# Reading an antibody interface, one mutant at a time

The target is an ArnR1-like winged helix-turn-helix domain-containing protein from the TACK group.

Target sequence, possibly one domain of the protein: MLNYRSATDIIAMILFTTINGERKSSIMSKAHLNYRQIKKYIKILMINDLVVERSNLSEGSMTYHTTEKGKNYLEMYEESKVYDLTSNTYVFGKRTNEDFSSL

Starting antibody Fv, with heavy (HC) and light (LC) chains each numbered sequentially: VH: QVQLVQSGAEVKKPGASVKVSCKASGYTFDDYLLNWVRQATGQGLEWMGWMLPGLGLKGYAQKFQGRVTMTRNTSISTAYMELSSLRSEDTAVYYCARQAVVPESEDEEYVDVWGQGTTVTVSS VL: QSVLTQPPSVSAAPGQKVTISCSGSSSNIGIDDVYWYQQLPGTAPKLLIYSDNKRESGIPDRFSGSKSGTSATLGITGLQTGDEADYYCGTDFTDEEDGPVFGGGTKLTVL

Folding the sequences together gives this model.
């Protein structure tokens, strides 16, 4: 299952990677995203207030930072994840309501 | 097998709202982007927005901002699209459609499975 | 309305070959993969081609896709009357939209 990953797995990796700020190219490398995916997922995360873009004036580059809302989402992702011994992967435990949408 | 089953046809008056449901089976509902796309009679496909059910994330097409609301109930693997302030131009078939990652293309994402469609007729 | 341009219709006889074009720009087809969907009368769209030129499972090899620059092409050989449908190209992302973008569609008539 290493060739498959969900959109929630991709989002969690980006949120984790950008906790302390990260450049777009480094996010692509660390989260294994192609050019089209990074554009899409960064836009998704910014629209939903999970990531913000900041200008680093001393280095002349843009960095992306996980917001407090994004850290809450990452925490819930990690809490809902369980290790599946039969597939040797992590899987979500299900939430039964719309609590995720309010974070 | 992956399947999306939608609610039945609706007839509405202008100014009303409609809420279409989409029940998923055969895959982990929480984990995949779900798109809403509509098609007026004899016309092309028009993307309305997407949702990621597990995290409740949403993005609406600019044309529908302010009129569309996408929600879900993950315990029954069901997504909902509500369109308000209906006009005759909103008469269309409304589809939910899953966006999936394809192994052969390694992280390629595309709309791969469609619901059967829900006809919404708005007549005065 | 659609940033991806398709001819409104094409036609050919059974057994013949037809191509359906999809014209875009450097901001969509030029950098994004192209998908092709078949919509038989009265049904939902069905994926035919993904990643520009790869067939979905169960799709016969007489369906093919290609891309060059900012244009994509769906080819259908050995036309059958059951191929009569609407065909849409699409991309996942454009600068103007936050999700899938579809062409205007091409009606294929098998005469």
């Amino acid at each position: 299952m290493l060739n498959y990953r969900s959109a929630t797995d991709i989002i969690a990796m980006i949120l984790f990677t950008t906790i302390n700020g990260e450049r777009k190219s480094s996010i692509m490398s660390k989260a294994h995203l192609n050019y089209r995916q990074i554009k899409k997922y960064i836009k998704i995360l910014m629209i939903n207030d999970l990531v913000v873009e900041r200008s680093n004036l001393s280095e002349g580059s843009m960095t992306y930072h996980t917001t407090e809302k994004g850290k809450n989402y990452l925490e819930m992702y990690e809490e809902s994840k369980v290790y599946d011994l039969t597939s040797n992967t992590y899987v979500f435990g299900k939430r039964t309501n719309e609590d995720f949408s309010s974070l | 097998q992956v399947q999306l089953v939608q609610s039945g046809a609706e007839v509405k008056k202008p100014g009303a709202s409609v809420k279409v449901s989409c029940k998923a089976s055969g895959y982990t509902f929480d984990d995949y982007l779900l798109n809403w796309v509509r098609q007026a009679t004899g016309q092309g496909l028009e993307w309305m927005g997407w949702m990621l059910p597990g995290l409740g994330l949403k993005g609406y097409a600019q044309k529908f901002q302010g009129r569309v609301t996408m929600t879900r109930n993950t315990s029954i693997s069901t997504a909902y699209m509500e369109l308000s302030s209906l006009r005759s131009e909103d008469t269309a078939v409304y589809y939910c459609a899953r966006q999936a990652v394809v192994p052969e293309s390694e992280d390629e994402e595309y709309v791969d499975v469609w619901g059967q469609g829900t006809t919404v007729t708005v007549s005065s | 309305q659609s940033v991806l341009t398709q001819p409104p219709s094409v036609s050919a006889a059974p057994g013949q070959k037809v191509t359906i074009s999809c014209s875009g720009s450097s901001s969509n087809i030029g950098i994004d993969d192209v998908y092709w969907y078949q919509q038989l009368p009265g049904t939902a769209p069905k994926l035919l081609i993904y990643s520009d030129n790869k067939r979905e499972s169960g799709i016969p090899d007489r369906f093919s896709g290609s891309k060059s620059g900012t244009s994509a092409t769906l080819g259908i050989t050995g036309l059958q009357t059951g191929d009569e449908a609407d065909y849409y190209c699409g991309t996942d992302f454009t600068d103007e939209e936050d999700g899938p973008v579809f062409g205007g569609g091409t009606k294929l008539t098998v005469l």

Every structure and outcome here reflects a computed view of the interface, not a laboratory measurement.

## 1. HC W50P and HC D107E

Can you tell me whether HC W50P with HC D107E improves or worsens binding? Neither; the prediction looks neutral, so the starting design remains our reference, the best so far.

HC Trp50 rests against the target's Ile44, whereas proline finds no steady partner. HC Asp107 forms a salt bridge with target Arg5, whereas glutamate meets target Asn34. HC Leu57 picks up Ile44, which may offset the missing tryptophan.

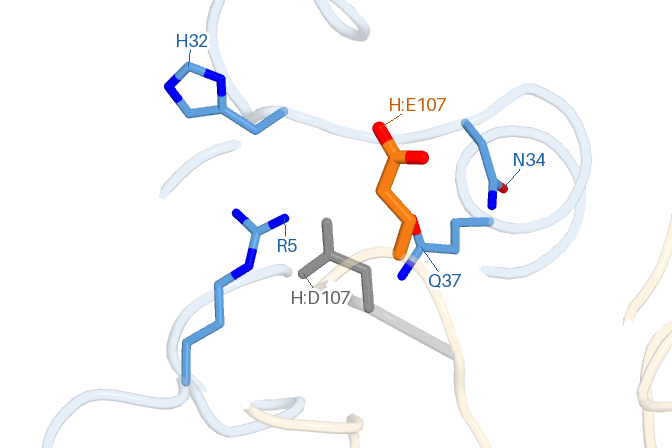
HC D107E near target Arg5, Asn34 and Gln37, with the old side chain gray, the new one orange and target residues blue. The close-ups each come from a single predicted structure, whose polar contacts are dashed; the discussion ignores those that don't recur across predictions.

## 2. HC V101I

Is the HC V101I mutant an upgrade or a downgrade for binding? A predicted upgrade, and it becomes the reference.

HC Val101 only grazes target Tyr4 and Arg5, while isoleucine settles against target Ser6 and Ala7. One extra carbon probably lets this branched, nonpolar side chain fill the space at the start of the target's helix.

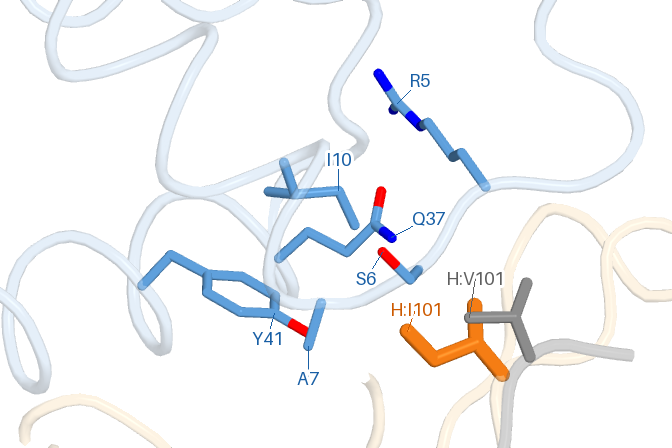
HC V101I beside target Arg5, Ser6, Ala7 and Ile10.

## 3. HC L55Y

Does HC L55Y improve binding, or is it a liability? It is predicted to be a liability, and the reference stands.

HC Leu55 lies against target Thr8 and Tyr73. Tyrosine keeps Tyr73 and reaches target Met76, Ser80, Arg95 and Phe100, but leaves Thr8. HC Leu52 also loses Thr8, and HC Ile101 loses target Ala7. The new contacts apparently do not repay a looser hold on that helix.

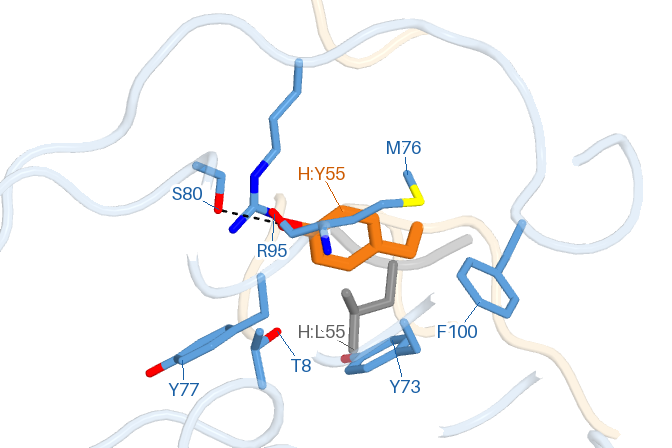
HC L55Y among target Thr8, Tyr73, Met76, Ser80 and Phe100.

## 4. HC P103E and LC D32E

Do HC P103E and LC D32E together improve or worsen binding? They improve it in the prediction, and both join HC V101I in the reference.

HC Pro103 leans on target Tyr4. Glutamate instead lies along target Asn3 and Arg5 and forms a backbone hydrogen bond with Asn3, perhaps helped by the amide hydrogen that proline lacks. LC residue 32 touches target Arg36 either way. The HC change looks the likelier cause, but neither is tested alone.

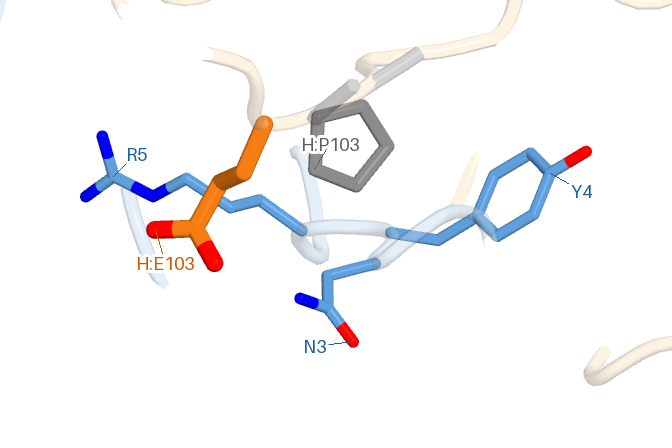
HC P103E alongside target Asn3, Tyr4 and Arg5.

## 5. HC D31L and LC E97D

Is the mutant with HC D31L and LC E97D an upgrade or a downgrade? A large downgrade in predicted binding, so neither change stays.

HC Asp31 hydrogen-bonds to target Ser6. Leucine adds contact with target Thr8 and Phe92, but its side chain cannot make that bond. LC residue 97 keeps its backbone bond to target Lys43. Losing the polar HC side chain may be the cost, though the changes cannot be separated.

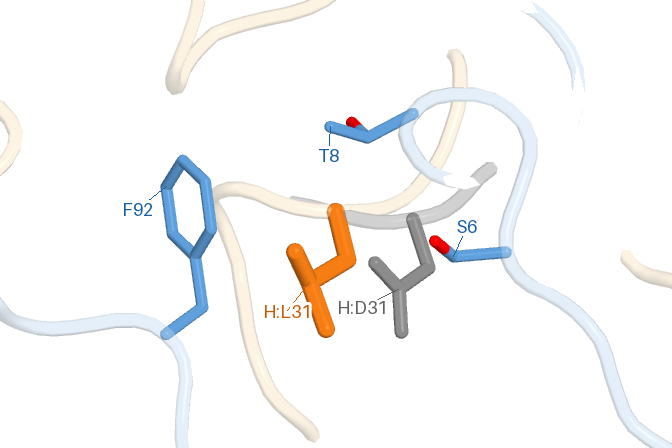
HC D31L near target Ser6, Thr8 and Phe92.

## 6. HC L57Y and HC E106D

Does pairing HC L57Y with HC E106D help binding, or is it a liability? A severe liability, as modelled, and we keep the reference.

HC Leu57 nestles among target Ile11, Asn48, Leu50 and Tyr73; tyrosine lies against target Ile44 and Ile47 instead, and the pose shifts. HC Glu106 hydrogen-bonds to target Asn34 and pairs with target Arg36, while the shorter aspartate holds nothing steadily. Excess bulk, lost reach or both could be responsible.

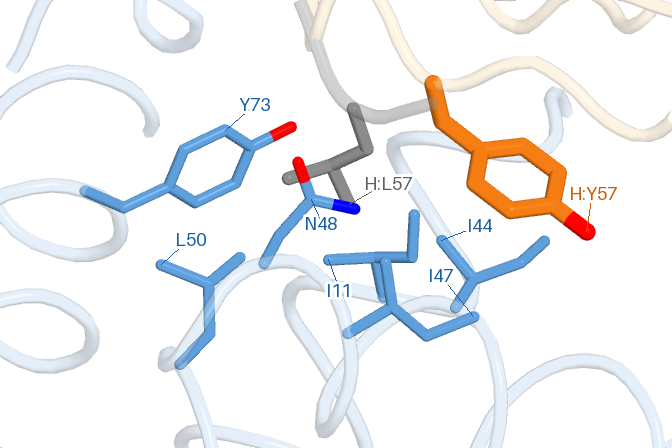
HC L57Y with target Ile11, Ile44, Ile47, Asn48, Leu50 and Tyr73.

## 7. LC D95G

Can you tell whether LC D95G improves or worsens binding? It sharply worsens predicted binding and is dropped.

LC Asp95 forms a salt bridge with target Lys39. Glycine preserves the backbone bond to target Lys43 but offers no charge to this lysine-rich helix. The missing acid probably matters, and glycine may also loosen the loop.

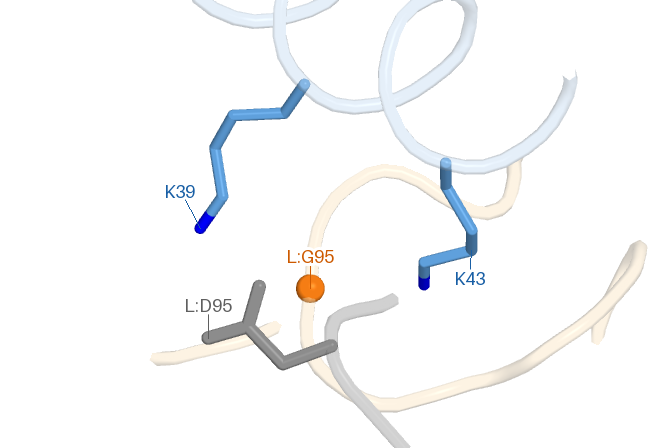
LC D95G beside target Lys39 and Lys43.

## 8. HC L55F

For binding, is HC L55F an upgrade or a downgrade? Neither; it is a predicted sideways move, so leucine stays.

Phenylalanine retains leucine's contacts with target Thr8, Ile11 and Tyr77, adding target Tyr73 and Phe100. A ring seems to fit without bringing any benefit. Tyrosine's earlier trouble may therefore lie in its hydroxyl, although that mutant had a different reference.

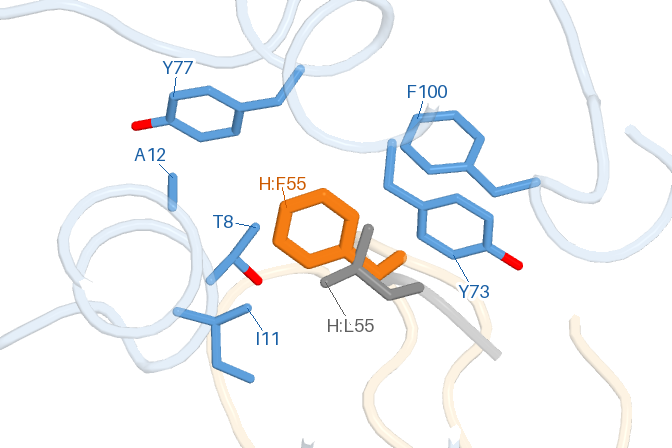
HC L55F among target Thr8, Ile11, Tyr73, Tyr77 and Phe100.

## 9. HC I101F and LC D95N

Does HC I101F with LC D95N improve binding, or is it a liability? The prediction makes it a major liability, and the reference holds.

HC Ile101 touches target Arg5 and Ala7 and bonds to Arg5 backbone to backbone. Phenylalanine trades these for target Ile10. LC Asn95 reduces the salt bridge with target Lys39 to a hydrogen bond. Either loss could hurt, and this pair cannot tell us how much each contributes.

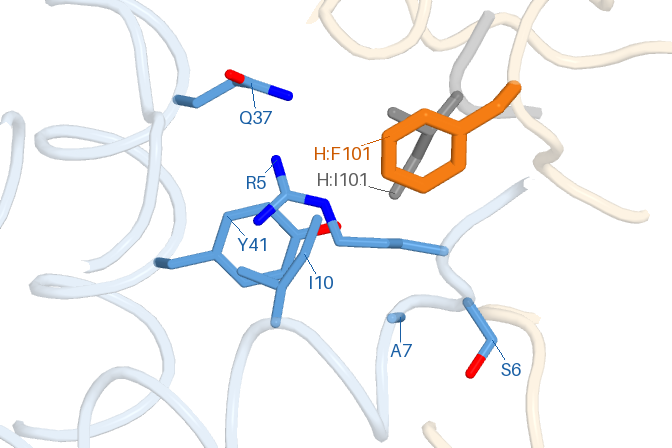
HC I101F near target Arg5, Ala7 and Ile10.

## 10. HC G59D and HC I101T

Would you expect HC G59D with HC I101T to improve or worsen binding? Computed binding is far worse, so both are set aside.

HC Gly59 has no steady partner, while aspartate pairs with target Lys43 and touches target Ile44 and Ile47. HC Thr101 merely brushes target Arg5, losing isoleucine's backbone bond and packing. The pose shifts, perhaps because the new aspartate pulls on it or the smaller, polar threonine anchors it poorly.

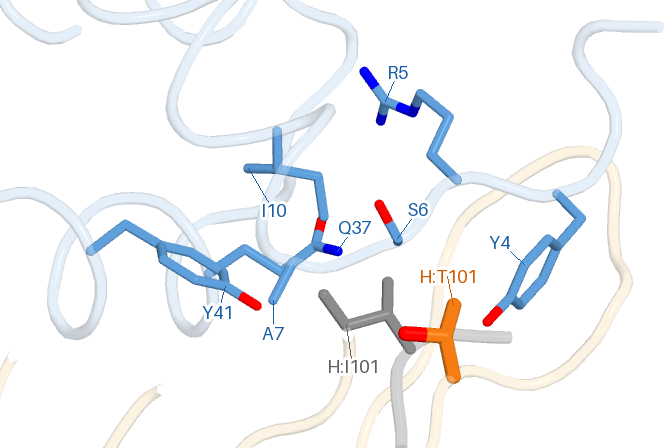
HC I101T with target Tyr4, Arg5, Ser6 and Ala7.

## 11. HC I101F

Is HC I101F on its own an upgrade or a downgrade? A downgrade in modelled binding, and isoleucine remains.

The ring contacts target Ser6 and Ile10 but gives up target Arg5 and Ala7, suggesting it is too bulky to sit as isoleucine does. The setback is milder than in mutant 9, which implies that LC D95N added harm there.

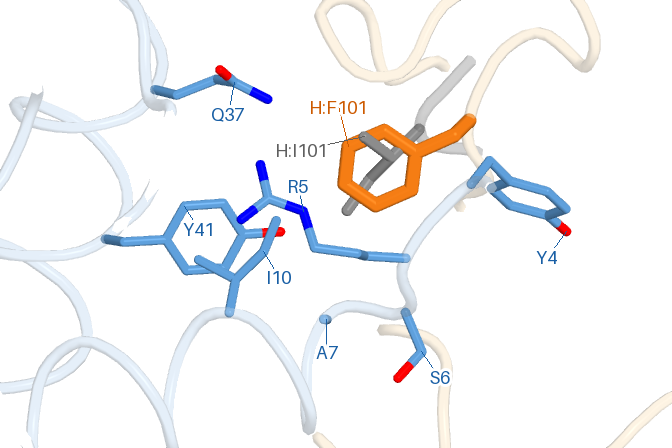
HC I101F beside target Arg5, Ser6, Ala7 and Ile10.

## 12. LC F93D

Does LC F93D improve binding, or is it a liability? A serious predicted liability, and it is not kept.

LC Phe93 lies against target Lys40 and Ile44, whereas aspartate makes no lasting contact. An acid near lysine sounds attractive, but lysine's hydrocarbon stem and the neighboring isoleucine probably call for a nonpolar partner.

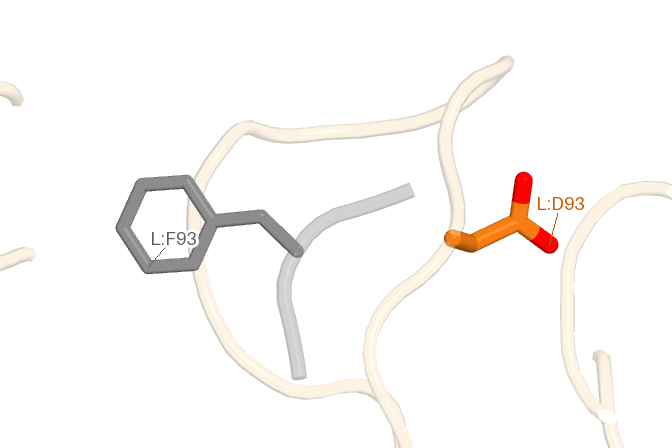
LC F93D, with the old binder laid onto the new pose and no target residue close enough to draw.

## 13. HC L57N

Can you say whether HC L57N improves or worsens binding? It greatly worsens the prediction, leaving the reference unchanged.

HC Leu57 fits among target Ile11, Asn48, Leu50 and Tyr73. Asparagine is similar in size but polar, so it plausibly suits this largely nonpolar patch badly. The mutant cannot be placed reliably on the target, so there are no new contacts to check that idea against.

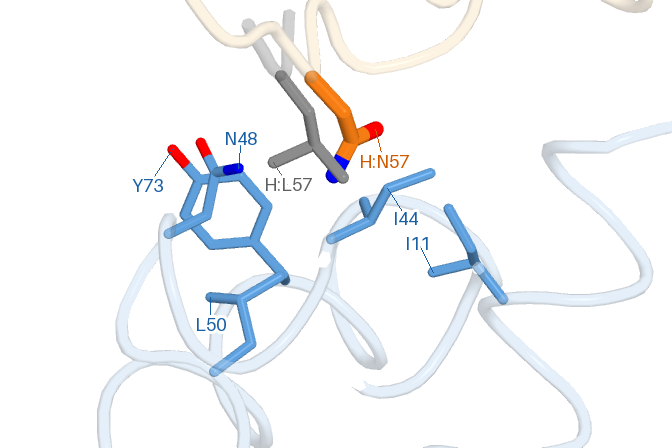
HC L57N laid onto the earlier design's pose, near target Ile11, Asn48, Leu50 and Tyr73.

## 14. HC I101G and HC V102I

Is combining HC I101G and HC V102I an upgrade or a downgrade? A steep downgrade in expected binding; neither is carried forward.

HC Gly101 bonds through the backbone to target Tyr4 but loses isoleucine's packing. HC residue 102 leaves target Leu2 and Tyr4 for Ile10 and Gln37, and takes over the backbone bond to target Arg5. The loop seems to slip by one residue, possibly to fill the vacated space.

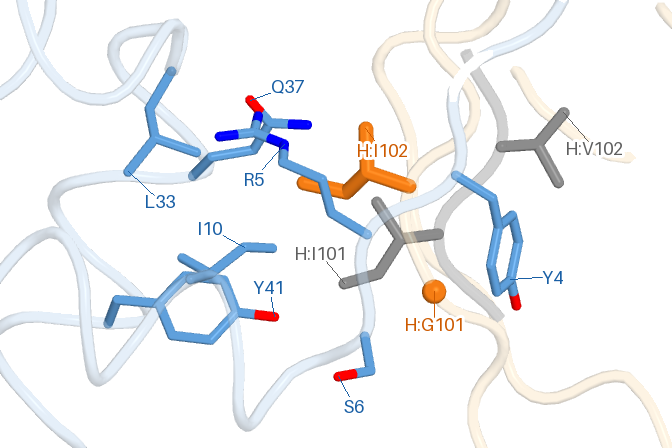
HC I101G and HC V102I near target Tyr4, Arg5, Ile10 and Gln37.

## 15. LC F93A

Does LC F93A help binding, or is it a liability? It is a large liability in the prediction, so phenylalanine stays.

Alanine only skims target Arg36 and Lys40, and the ring's contact with target Ile44 disappears. Since alanine adds no charge, the loss of the large nonpolar ring is the simplest explanation for both this mutant and LC F93D.

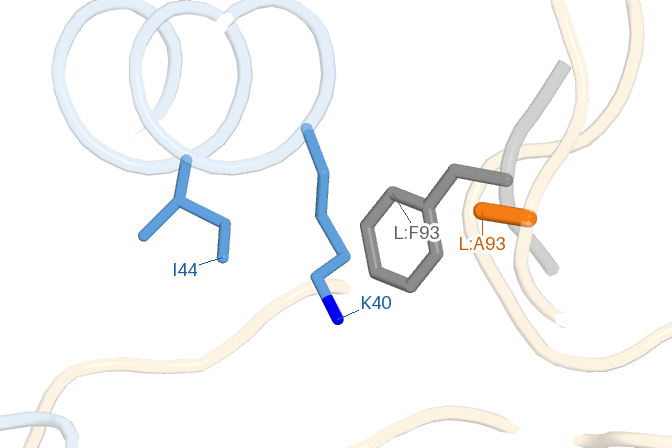
LC F93A beside target Lys40 and Ile44.

## 16. HC D31S and HC L52I

Do HC D31S and HC L52I improve or worsen binding? They worsen modelled binding, and the reference stands.

HC Ser31 keeps the backbone bond to target Ala7 but loses aspartate's hydrogen bond to target Ser6. HC Leu52 presses against target Ala7 and Thr8, which the differently branched isoleucine hardly reaches. Either change could weaken the fit.

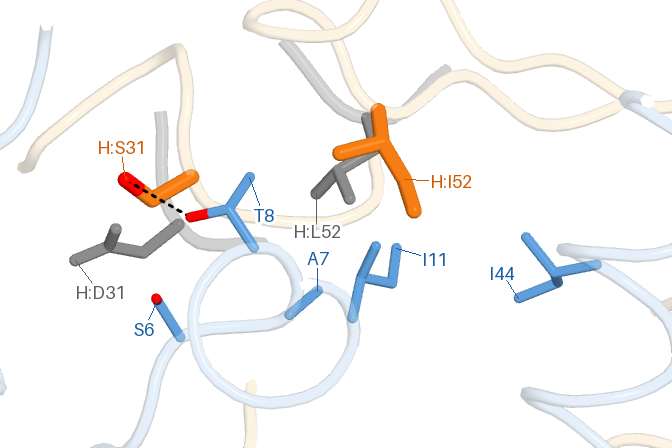
HC D31S and HC L52I with target Ser6, Ala7, Thr8 and Ile11.

## The resulting design and what the target wants

The best design is mutant 4, carrying HC V101I, HC P103E and LC D32E. It is predicted to bind far better than the start, with a confidently modelled interface.

Its sequence: VH: QVQLVQSGAEVKKPGASVKVSCKASGYTFDDYLLNWVRQATGQGLEWMGWMLPGLGLKGYAQKFQGRVTMTRNTSISTAYMELSSLRSEDTAVYYCARQAIVEESEDEEYVDVWGQGTTVTVSS VL: QSVLTQPPSVSAAPGQKVTISCSGSSSNIGIEDVYWYQQLPGTAPKLLIYSDNKRESGIPDRFSGSKSGTSATLGITGLQTGDEADYYCGTDFTDEEDGPVFGGGTKLTVL

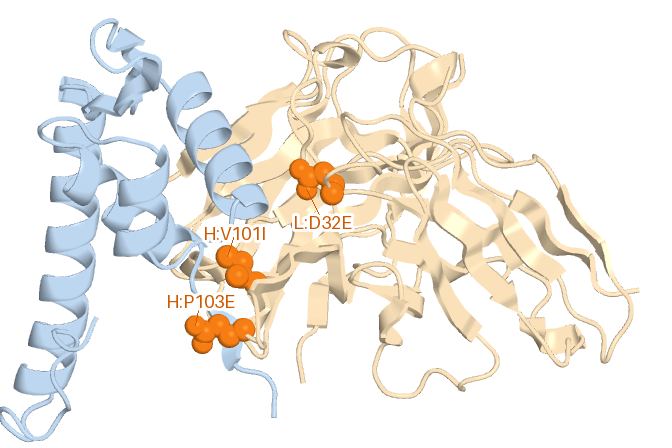
The whole final complex, with the target pale blue, the binder pale orange and side chains that differ from the start as orange spheres.

Along the target's N-terminal stretch, the predictions favor isoleucine at HC 101 and backbone pairing with target Asn3 and Arg5. They also favor HC Glu103, HC Asp31 and HC Leu52, though that evidence comes from paired changes.

Around target Ile11 and Tyr73, they favor nonpolar side chains: leucine at HC 57, and leucine or phenylalanine at HC 55. On the target's basic helix, they favor an acid at LC 95 facing Lys39, and phenylalanine at LC 93 covering Lys40 and Ile44. HC Glu106, HC Glu109, LC Asp33, LC Asp92 and LC Asp98 add salt bridges there, though none is tested alone.

The predictions argue against removing the charge at LC 95, stripping the ring from LC 93, putting a polar residue at HC 57 or tyrosine at HC 55, and making HC 101 smaller or aromatic. Added contacts seem to help only when the existing fit survives.